Target, a 3-keto-disaccharide hydrolase domain-containing protein from Phragmitibacter flavus: MIKFAAFLLLFGIASVQAESKSFEFNFDDWPEGQPKEEAFVVDGKFSITAKDGNKALVAEVGELVEACVLLGDSARGSASIQAKVFSSRKGRSLPRYSIGVHGQSGYRLVVAPAQKQLQLTKSDEVVKSVPLEWPNEAWFHVKLEVKQLGEKQWTITAKAWADGVEEPTEGQMVHEDATLRGQGKCSLWATPYSGTPIYFDDVKIAISLE

Starting antibody Fv: VH: DVQLQESGPSLVKPSQTLSLTCSVTGDSVGSNYYSWIRKFPGNRLEYMGYVFFDGKAYYNPSLKSRISITRDTSKNQYYLDLNSVTTEDTATYYCANGDLGYWGQGTLVTVSA VL: DIVLTQSPATLSVTPGNSVSLSCRASQSIGSTLHWYQQKSHESPRLLIKAAKLLESGIPSRFSGSGSGTDFTLSINSVETEDFGMYFCQQSYNGLRTFGGGTKLEIK

In silico complex, binder last:
């Protein structure tokens, strides 16, 4: 690791001053059943259950439209969240899930198999979308990053990729925002209404401390 | 800003169908989910059901034989139909978004002969 | 169905005093309880999400606490604009349901 070279280059760039904090959730040391309070459930029923030899956070099936859990600490600046998600169809019913930053009204990356789309939403409004090949009965990786480059300069990057494939170097969606004022925790979202449980694992969060 | 506005009749006769419209601005009915709630005299609130963006609906079991919630994405509206009303259906009817963070102003519907 | 029982039904208070409103769930719902205020001739207004998360624009004299089955809305130093109805609402499982409400009125 070239710490001295990176250090010297960063003295000329103001971005080196930002402190960051990270969180990782693999749930392996969590008891099965009700999740620990670090998983702050806003809507729906979540549990810790074994899946393929590992523990995962599960959004349980039900009649509720959308379940939501908050993770990590509140952030105002740059934030990112990554997770792997296992989901299944039930007949013609398809799952729907998302990851989010800056609280419940911030940006979210939505996996929407019924629309055959990966969607980027701001305050529940779709601002960008691309075609999606959703893998039934398989793990799928999703990553959302909101990077603050200036007071009114934000870049949102979204990625999704199949399990067993390396993370893409480029985002499938890149969006610029000049009006973002969001703050809050990162989030996981699922649709209990679609009739199958949705499993989240290997959640990684990074936030800027300001 | 999401804004919701109820419209429809203020008086409905018993045994008829109560039909209400919710007009939505600042969001798309085809990309979110929306609810109907009513408030009875005496301040009791009842969640009636919702319609999801794909057109599927979920209804309060106490109403399921009489209720229909539908949407029209081209008009950005969603609708409540409540069949076979009685005077016990007299209430203020609200439309709201799915997490109930945004509500319409409400419309009073009286069921009376 | 998850039943929410609010108490007291009516609470009379002199402005400047503090109050606590109770909501009790018929089963454990974790933190999936939300508080609404409704003043005369107005629509319900979300105050607190997930038991303790104060909504933007809501005065800090409002706070929420509790988990599982027992939840409390607290108002420190009640102001005249605080009088009205208060409802709790759950989103744990099944159909969303509301409590019967607590009327906060001037003593």
């Amino acid at each position: 690791m070239i710490k001295f070279a990176a250090f010297l280059l960063l003295f000329g760039i103001a971005s080196v001053q930002a402190e960051s904090k990270s969180f990782e959730f693999n749930f392996d040391d969590w008891p099965e059943g009700q999740p620990k309070e670090e998983a702050f459930v806003v809507d729906g029923k979540f549990s810790i259950t074994a899946k393929d030899g590992n523990k995962a956070l599960v959004a349980e099936v039900g009649e509720l439209v959308e379940a939501c859990v908050l993770l990590g600490d509140s952030a105002r600046g740059s934030a990112s969240i990554q997770a792997k998600v296992f989901s299944s169809r039930k007949g013609r019913s398809l799952p729907r899930y998302s990851i989010g930053v800056h609280g419940q009204s911030g940006y979210r990356l939505v996996v929407a198999p019924a629309q055959k789309q990966l969607q980027l939403t701001k305050s529940d409004e779709v601002v960008k979308s691309v075609p999606l090949e959703w893998p039934n009965e398989a793990w799928f990786h999703v990553k959302l990053e909101v990077k603050q480059l200036g007071e009114k300069q934000w870049t949102i990057t979204a990625k999704a990729w199949a399990d067993g494939v390396e993370e893409p170097t480029e985002g499938q969606m890149v969006h610029e925002d000049a009006t973002l004022r969001g703050q809050g925790k990162c989030s996981l979202w699922a649709t209990p209404y679609s009739g199958t449980p949705i499993y989240f694992d290997d959640v990684k969060i990074a936030i800027s401390l300001e | 800003d999401v804004q919701l506005q109820e419209s429809g009749p203020s008086l409905v006769k018993p045994s008829q169908t109560l039909s209400l419209t919710c007009s939505v601005t600042g969001d798309s009915v085809g990309s979110n989910y929306y609810s109907w709630i009513r408030k009875f005299p005496g301040n009791r609130l009842e969640y009636m059901g919702y319609v999801f963006f794909d057109g599927k609906a979920y209804y309060n079991p106490s109403l399921k034989s009489r209720i229909s919630i539908t949407r029209d994405t081209s008009k950005n509206q969603y609708y409540l139909d409540l069949n076979s009303v009685t005077t016990e259906d007299t209430a203020t009817y609200y439309c709201a978004n799915g997490d109930l963070g945004y509500w319409g102003q409400g419309t009073l519907v009286t069921v009376s002969a | 169905d998850i039943v929410l029982t609010q108490s007291p039904a009516t609470l009379s208070v002199t402005p400047g005093n503090s109050v606590s409103l109770s909501c009790r769930a018929s089963q454990s719902i974790g933190s999936t309880l939300h508080w609404y205020q409704q003043k005369s001739h107005e629509s319900p207004r979300l105050l607190i999400k997930a038991a303790k998360l104060l909504e933007s624009g809501i005065p800090s004299r409002f706070s929420g606490s509790g988990s599982g089955t027992d939840f409390t809305l607290s108002i420190n130093s009640v102001e005249t604009e605080d009088f009205g109805m208060y409802f709790c609402q759950q989103s744990y499982n099944g159909l969303r349901t509301f409590g019967g409400g607590t009327k906060l009125e001037i003593k």

The site spans target strands and neighboring loops. Initially, VL covers F40 through K45, including acidic D43, while VH meets the E63–E66 loop, R96 and Y193. Antibody residues carry a VH or VL label, unlabelled residues are the target's, and numbering is sequential along each chain. All complexes are modeled, so the structures and binding outcomes are predictions rather than measurements.

## Variant 1

How does VH Y50M/VL L53K/VL G94K look for binding?

Prediction: Very poor; binding deteriorates sharply. In the parent sequence, VH Y50 hydrogen-bonds to the E63 backbone and touches V65, VL L53 rests against F40, and VL G94 grazes E63 and L64. The variant cannot be placed reliably, leaving the responsible substitution unclear. The starting design stays.

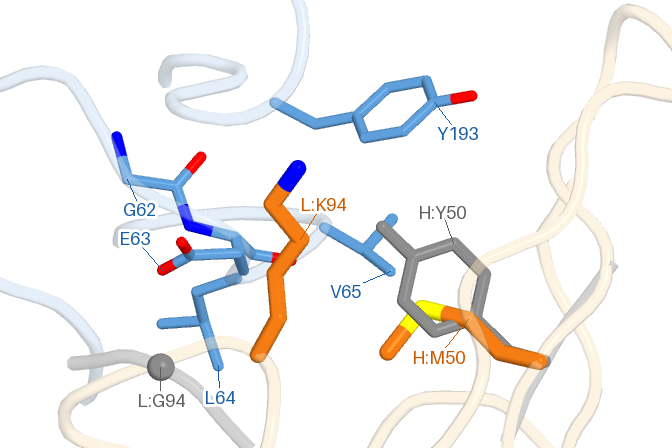
VH Y50M/VL G94K overlaid on the parent pose near E63, L64 and V65, with old side chains gray, new ones orange and target residues blue. Throughout, dashed lines are the polar contacts of just the one model drawn; the text follows the consensus of the predictions, so the two can differ.

## Variant 2

Is VH A57G/VL L53Y/VL G94V likely to hurt the interaction?

Prediction: Yes, severely. No dependable arrangement emerges. VH A57 has no stable contact to lose, so disturbed packing between VL L53 and F40, or crowding at VL 94, may be responsible. The parent sequence stands.

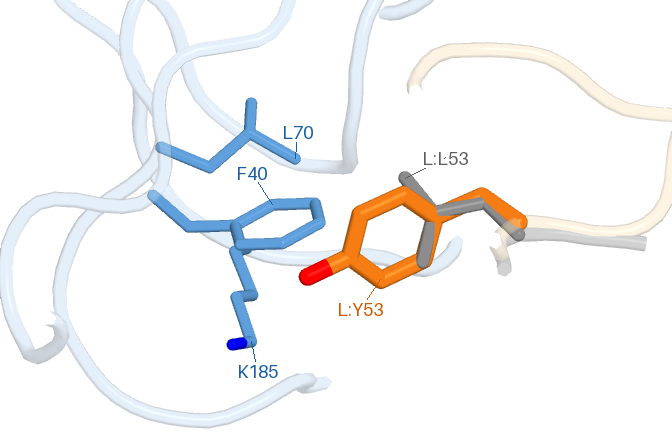
VL L53Y overlaid on the parent pose near F40, L70 and K185.

## Variant 3

Does VH Y50E/VH F52I/VL S31Y do anything to binding at all?

Prediction: Yes, it strengthens it. VH E50 trades tyrosine's E63 and V65 contacts for a hydrogen bond to Y193. VH I52 keeps Y193 but releases V65 and T191. VL Y31 gives up serine's bond to the V41 backbone, retains F40 and hydrogen-bonds to E37, which also gains a salt bridge with VL K52. Tyrosine's reach plausibly suits this aromatic and acidic patch, although the substitutions share the credit. This becomes the parent sequence.

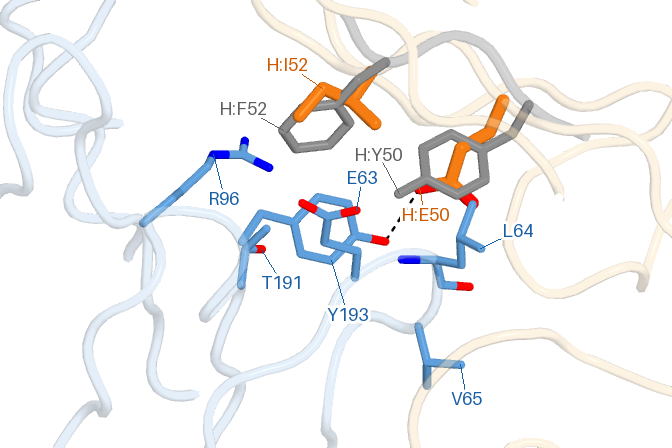
VH Y50E/VH F52I beside E63, V65, T191 and Y193.

## Variant 4

Does VH F53Y/VH D99T raise binding?

Prediction: It does. VH Y53 preserves the ring's contact with R96 and adds T191, which VH Y33 now touches too. VH 99 has no consistent target contact before or after. Added packing may help, as may removing a negative charge from a binder facing an acidic site. Both substitutions carry forward.

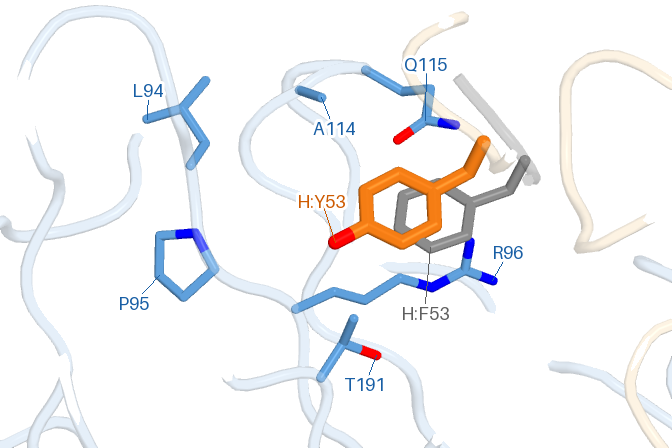
VH F53Y beside R96, Q115 and T191.

## Variant 5

Is VH D27M/VL Y31M predicted to strengthen or weaken binding?

Prediction: It weakens it. VL M31 still meets F40 but loses E37, having no hydroxyl to donate a hydrogen bond. VH 27 remains peripheral. New contacts with D124, E125 and V65 apparently fail to offset this and other losses at L64, T191 and Y193. The parent sequence is kept.

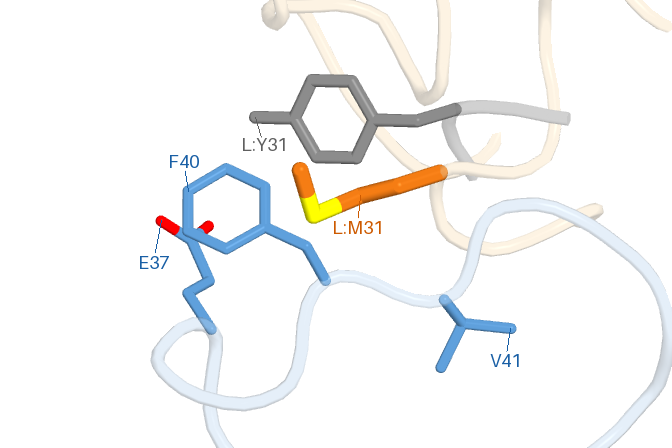
VL Y31M beside E37, F40 and V41.

## Variant 6

How does VH Y53N/VL I29R look for binding?

Prediction: Very poor; binding falls steeply. The model finds no convincing complex. Asparagine lacks the ring that VH Y53 lays against R96 and T191. VL I29 has no regular target contact, but arginine there might disturb its loop. Neither substitution is retained.

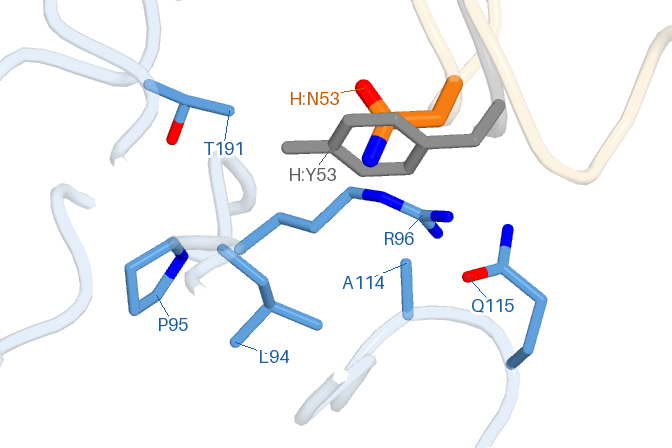
VH Y53N beside R96, Q115 and T191.

## Variant 7

Could you say whether VH S31R/VH N32H/VH Y59T is likely to hurt the interaction?

Prediction: Yes, it likely hurts it. VH 31 exchanges a backbone hydrogen bond to R96 for contact with V126. VH H32 preserves the bond to the D124 backbone, and VH T59 loses a glancing contact with L64. VH Y33 also shifts from T191 and Y193 to V65. These trades appear unfavorable overall, and the parent sequence stays.

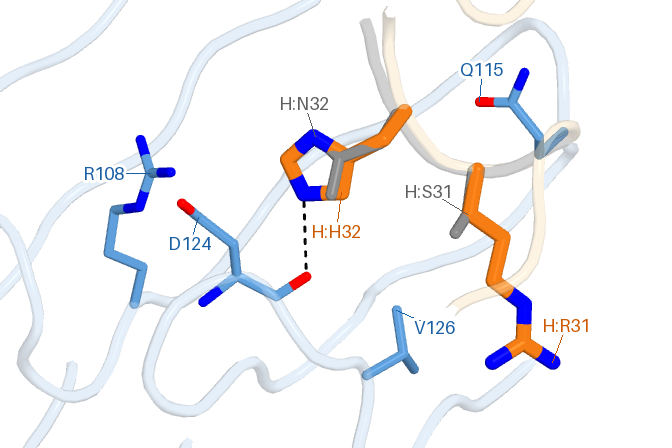
VH S31R/VH N32H beside D124 and V126.

## Variant 8

Does VH Y58L/VL G94N/VL L95I do anything to binding at all?

Prediction: Yes, it strengthens it. VH L58 keeps E63 and L64 while releasing Y193, and VL N94 only brushes E63. VL 95 replaces packing against L64 with a backbone-to-backbone hydrogen bond to E63. VH Y33 leaves T191 and Y193, bonds to E66 and joins VH E50 against V65. Together, the changes suggest a closer fit to the E63–E66 loop. This becomes the parent sequence.

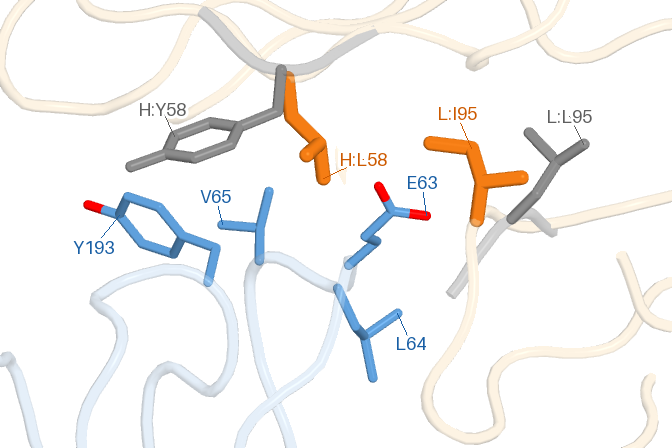
VH Y58L/VL L95I beside E63, L64, V65 and Y193.

## Variant 9

Does VL T32K/VL R96Y raise binding?

Prediction: It doesn't; it lowers it greatly. In the parent sequence, VL T32 fits against V42 and D43, and VL R96 against L64. The variant's placement is uncertain. Although lysine could attract D43, it may be too long for this space. Both substitutions are dropped.

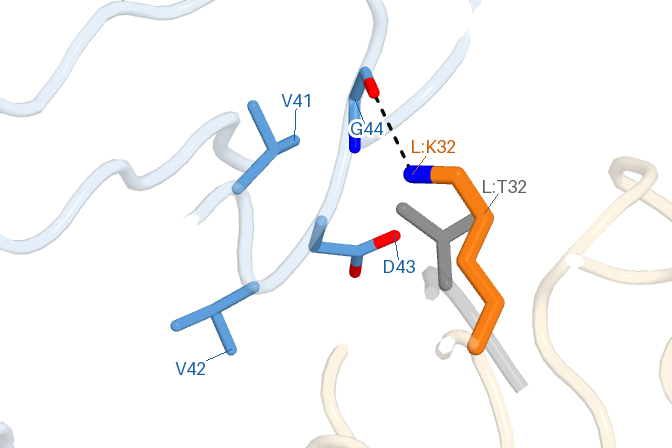
VL T32K beside V42, D43 and G44.

## Variant 10

Is VH K56S/VL L53D/VL N93V predicted to strengthen or weaken binding?

Prediction: It weakens it drastically. No reliable complex results. VH K56 has only marginal contacts, whereas VL L53 covers F40 and VL N93 touches K45 and pairs backbones with E63. Charged aspartate against the nonpolar F40 ring is one plausible cause. The parent sequence remains.

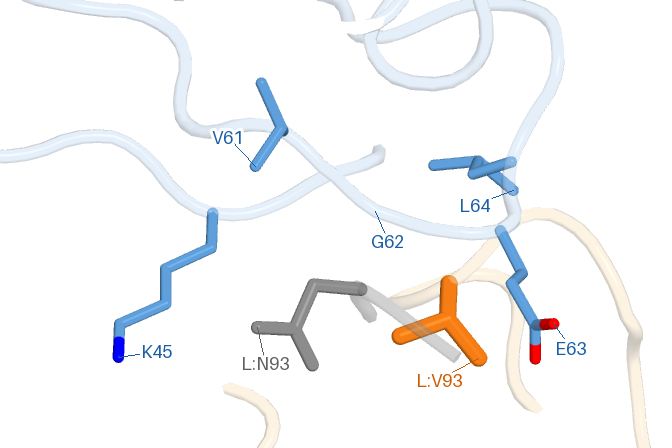
VL N93V overlaid on the parent pose near K45 and E63.

## Variant 11

How does VH Y53E/VL Y31S look for binding?

Prediction: Very poor; binding deteriorates greatly. VH E53 keeps R96 and gains hydrogen bonds to Q115 and Y193, but loses tyrosine's V65 packing and E66 bond. VL S31 recovers its V41 backbone bond at the expense of E37. The new bonds seem a poor replacement for the tyrosines, which stay in the parent sequence.

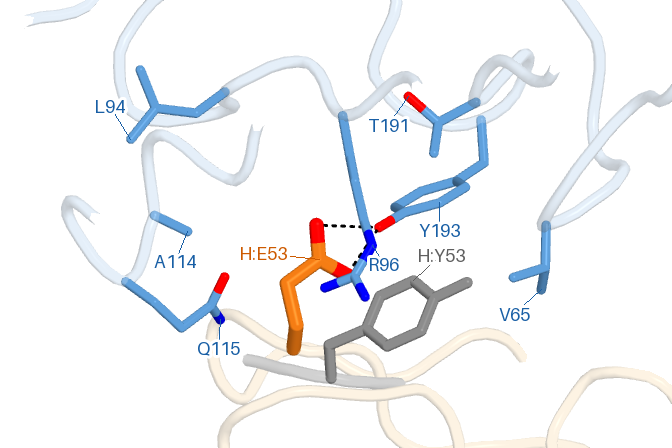
VH Y53E beside V65, R96, Q115 and Y193.

## Variant 12

Is VH Y53S/VL L53T likely to hurt the interaction?

Prediction: Yes, it likely does. VH S53 hydrogen-bonds to R96 and, through its backbone, Q115, but abandons V65 and E66. VL T53 no longer holds F40, and VH Y33 loses its E66 bond. The shorter side chains probably leave nonpolar surface uncovered. The variant is set aside.

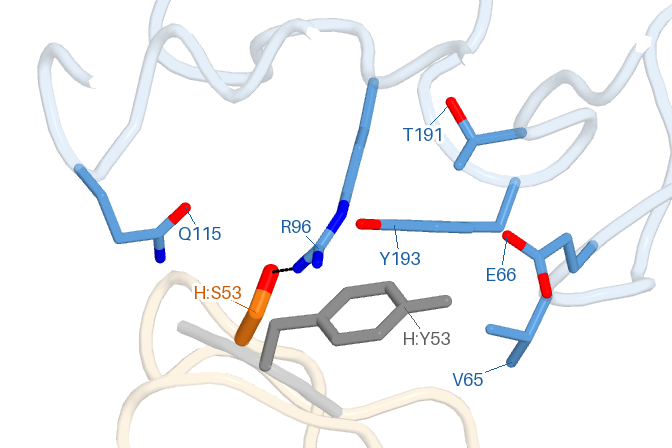
VH Y53S beside V65, E66, R96 and Q115.

## Variant 13

Does VL S91V/VL N93E/VL R96M do anything to binding at all?

Prediction: Yes, it weakens it severely. The new contacts cannot be assigned with confidence. Valine removes the hydroxyl through which VL S91 bonds to D43. The other substitutions, at positions touching K45, E63 and L64, make the loop more negative, which may repel D43 and E63. The parent sequence is unchanged.

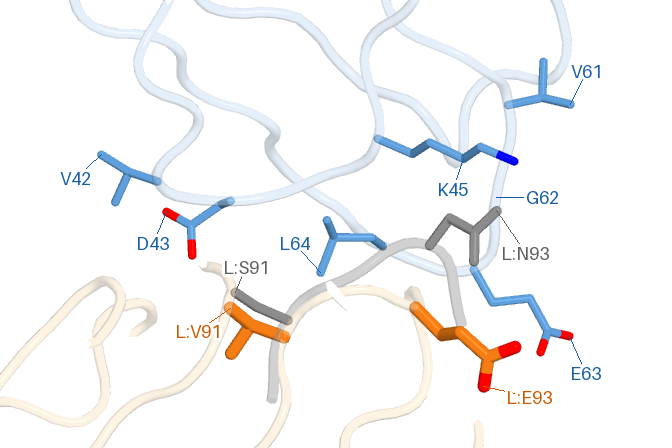
VL S91V/VL N93E overlaid on the parent pose near D43, K45 and E63.

## Variant 14

Does VL T32M/VL A50Y raise binding?

Prediction: It doesn't; it lowers it sharply. VL T32 and VL A50 are small residues lying against the F40–D43 strand, both touching V42. Larger replacements may prevent that close approach, though no trustworthy pose confirms it. Neither carries forward.

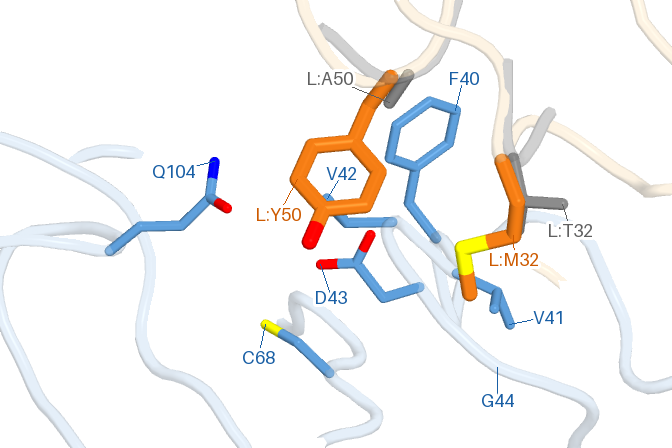
VL T32M/VL A50Y overlaid on the parent pose near F40, V42 and D43.

## Variant 15

Is VH E50L/VH Y53R/VL Y31K predicted to strengthen or weaken binding?

Prediction: It weakens it greatly. The binding arrangement is unresolved. The substitutions alter a V65 contact at VH 50 and remove the tyrosines that bond to E66 and E37. VH R53 might also repel the target's R96. The parent sequence holds.

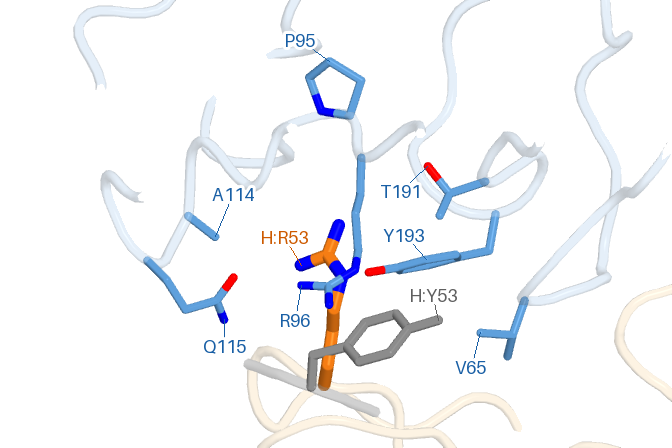
VH Y53R overlaid on the parent pose near V65 and R96.

## Variant 16

How does VH L58I/VL T32P/VL A50M look for binding?

Prediction: Very poor; binding drops steeply. Modeling yields no credible placement. Proline may distort the VL loop facing V42 and D43, methionine may crowd F40 and V42, and isoleucine changes the shape offered to E63 and L64. The parent sequence is retained.

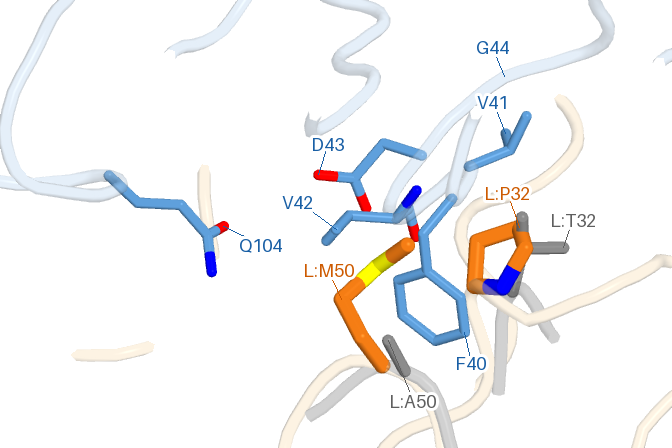
VL T32P/VL A50M overlaid on the parent pose near F40, V42 and D43.

## What the target favors

Variant 8 is the best overall and is predicted to bind far better than the start. It carries Y50E/F52I/F53Y/Y58L/D99T in VH and S31Y/G94N/L95I in VL.

Final sequence: VH: DVQLQESGPSLVKPSQTLSLTCSVTGDSVGSNYYSWIRKFPGNRLEYMGEVIYDGKALYNPSLKSRISITRDTSKNQYYLDLNSVTTEDTATYYCANGTLGYWGQGTLVTVSA VL: DIVLTQSPATLSVTPGNSVSLSCRASQSIGYTLHWYQQKSHESPRLLIKAAKLLESGIPSRFSGSGSGTDFTLSINSVETEDFGMYFCQQSYNNIRTFGGGTKLEIK

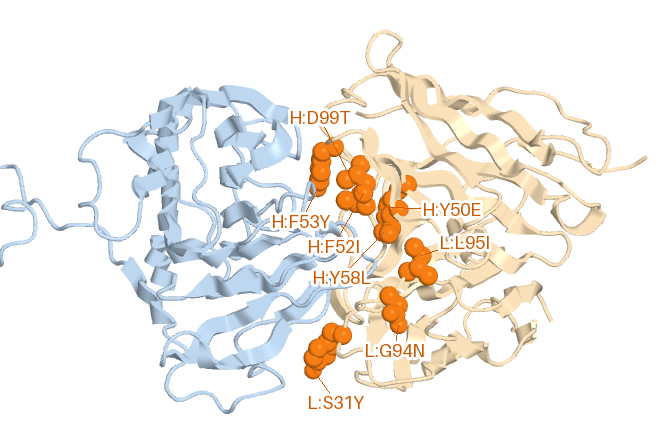
The whole final complex, with the target pale blue, the binder pale orange and side chains that differ from the start as orange spheres.

Because every variant combines substitutions, preferences at single positions are inferences. Along the F40–D43 strand, the predictions favor compact VL T32 and VL A50, nonpolar VL L53 against F40, and VL Y31 spanning F40 and E37. D43 takes polar or positive partners in VL H34, VL S91 and VL K49.

At the E63–E66 loop, they favor backbone hydrogen bonds from VL N93 and VL I95, aliphatic packing from VH I52 and VH L58, and tyrosines at VH 33 and VH 53 that cover V65 while bonding to E66. At VH 50, glutamate appears in an improved design, whereas methionine and leucine appear only in much poorer ones.

The predictions argue against bulk or proline at VL 32, bulk at VL 50, replacing VL L53, making the VL 91–96 loop more negative, and giving up the tyrosines at VH 53 and VL 31.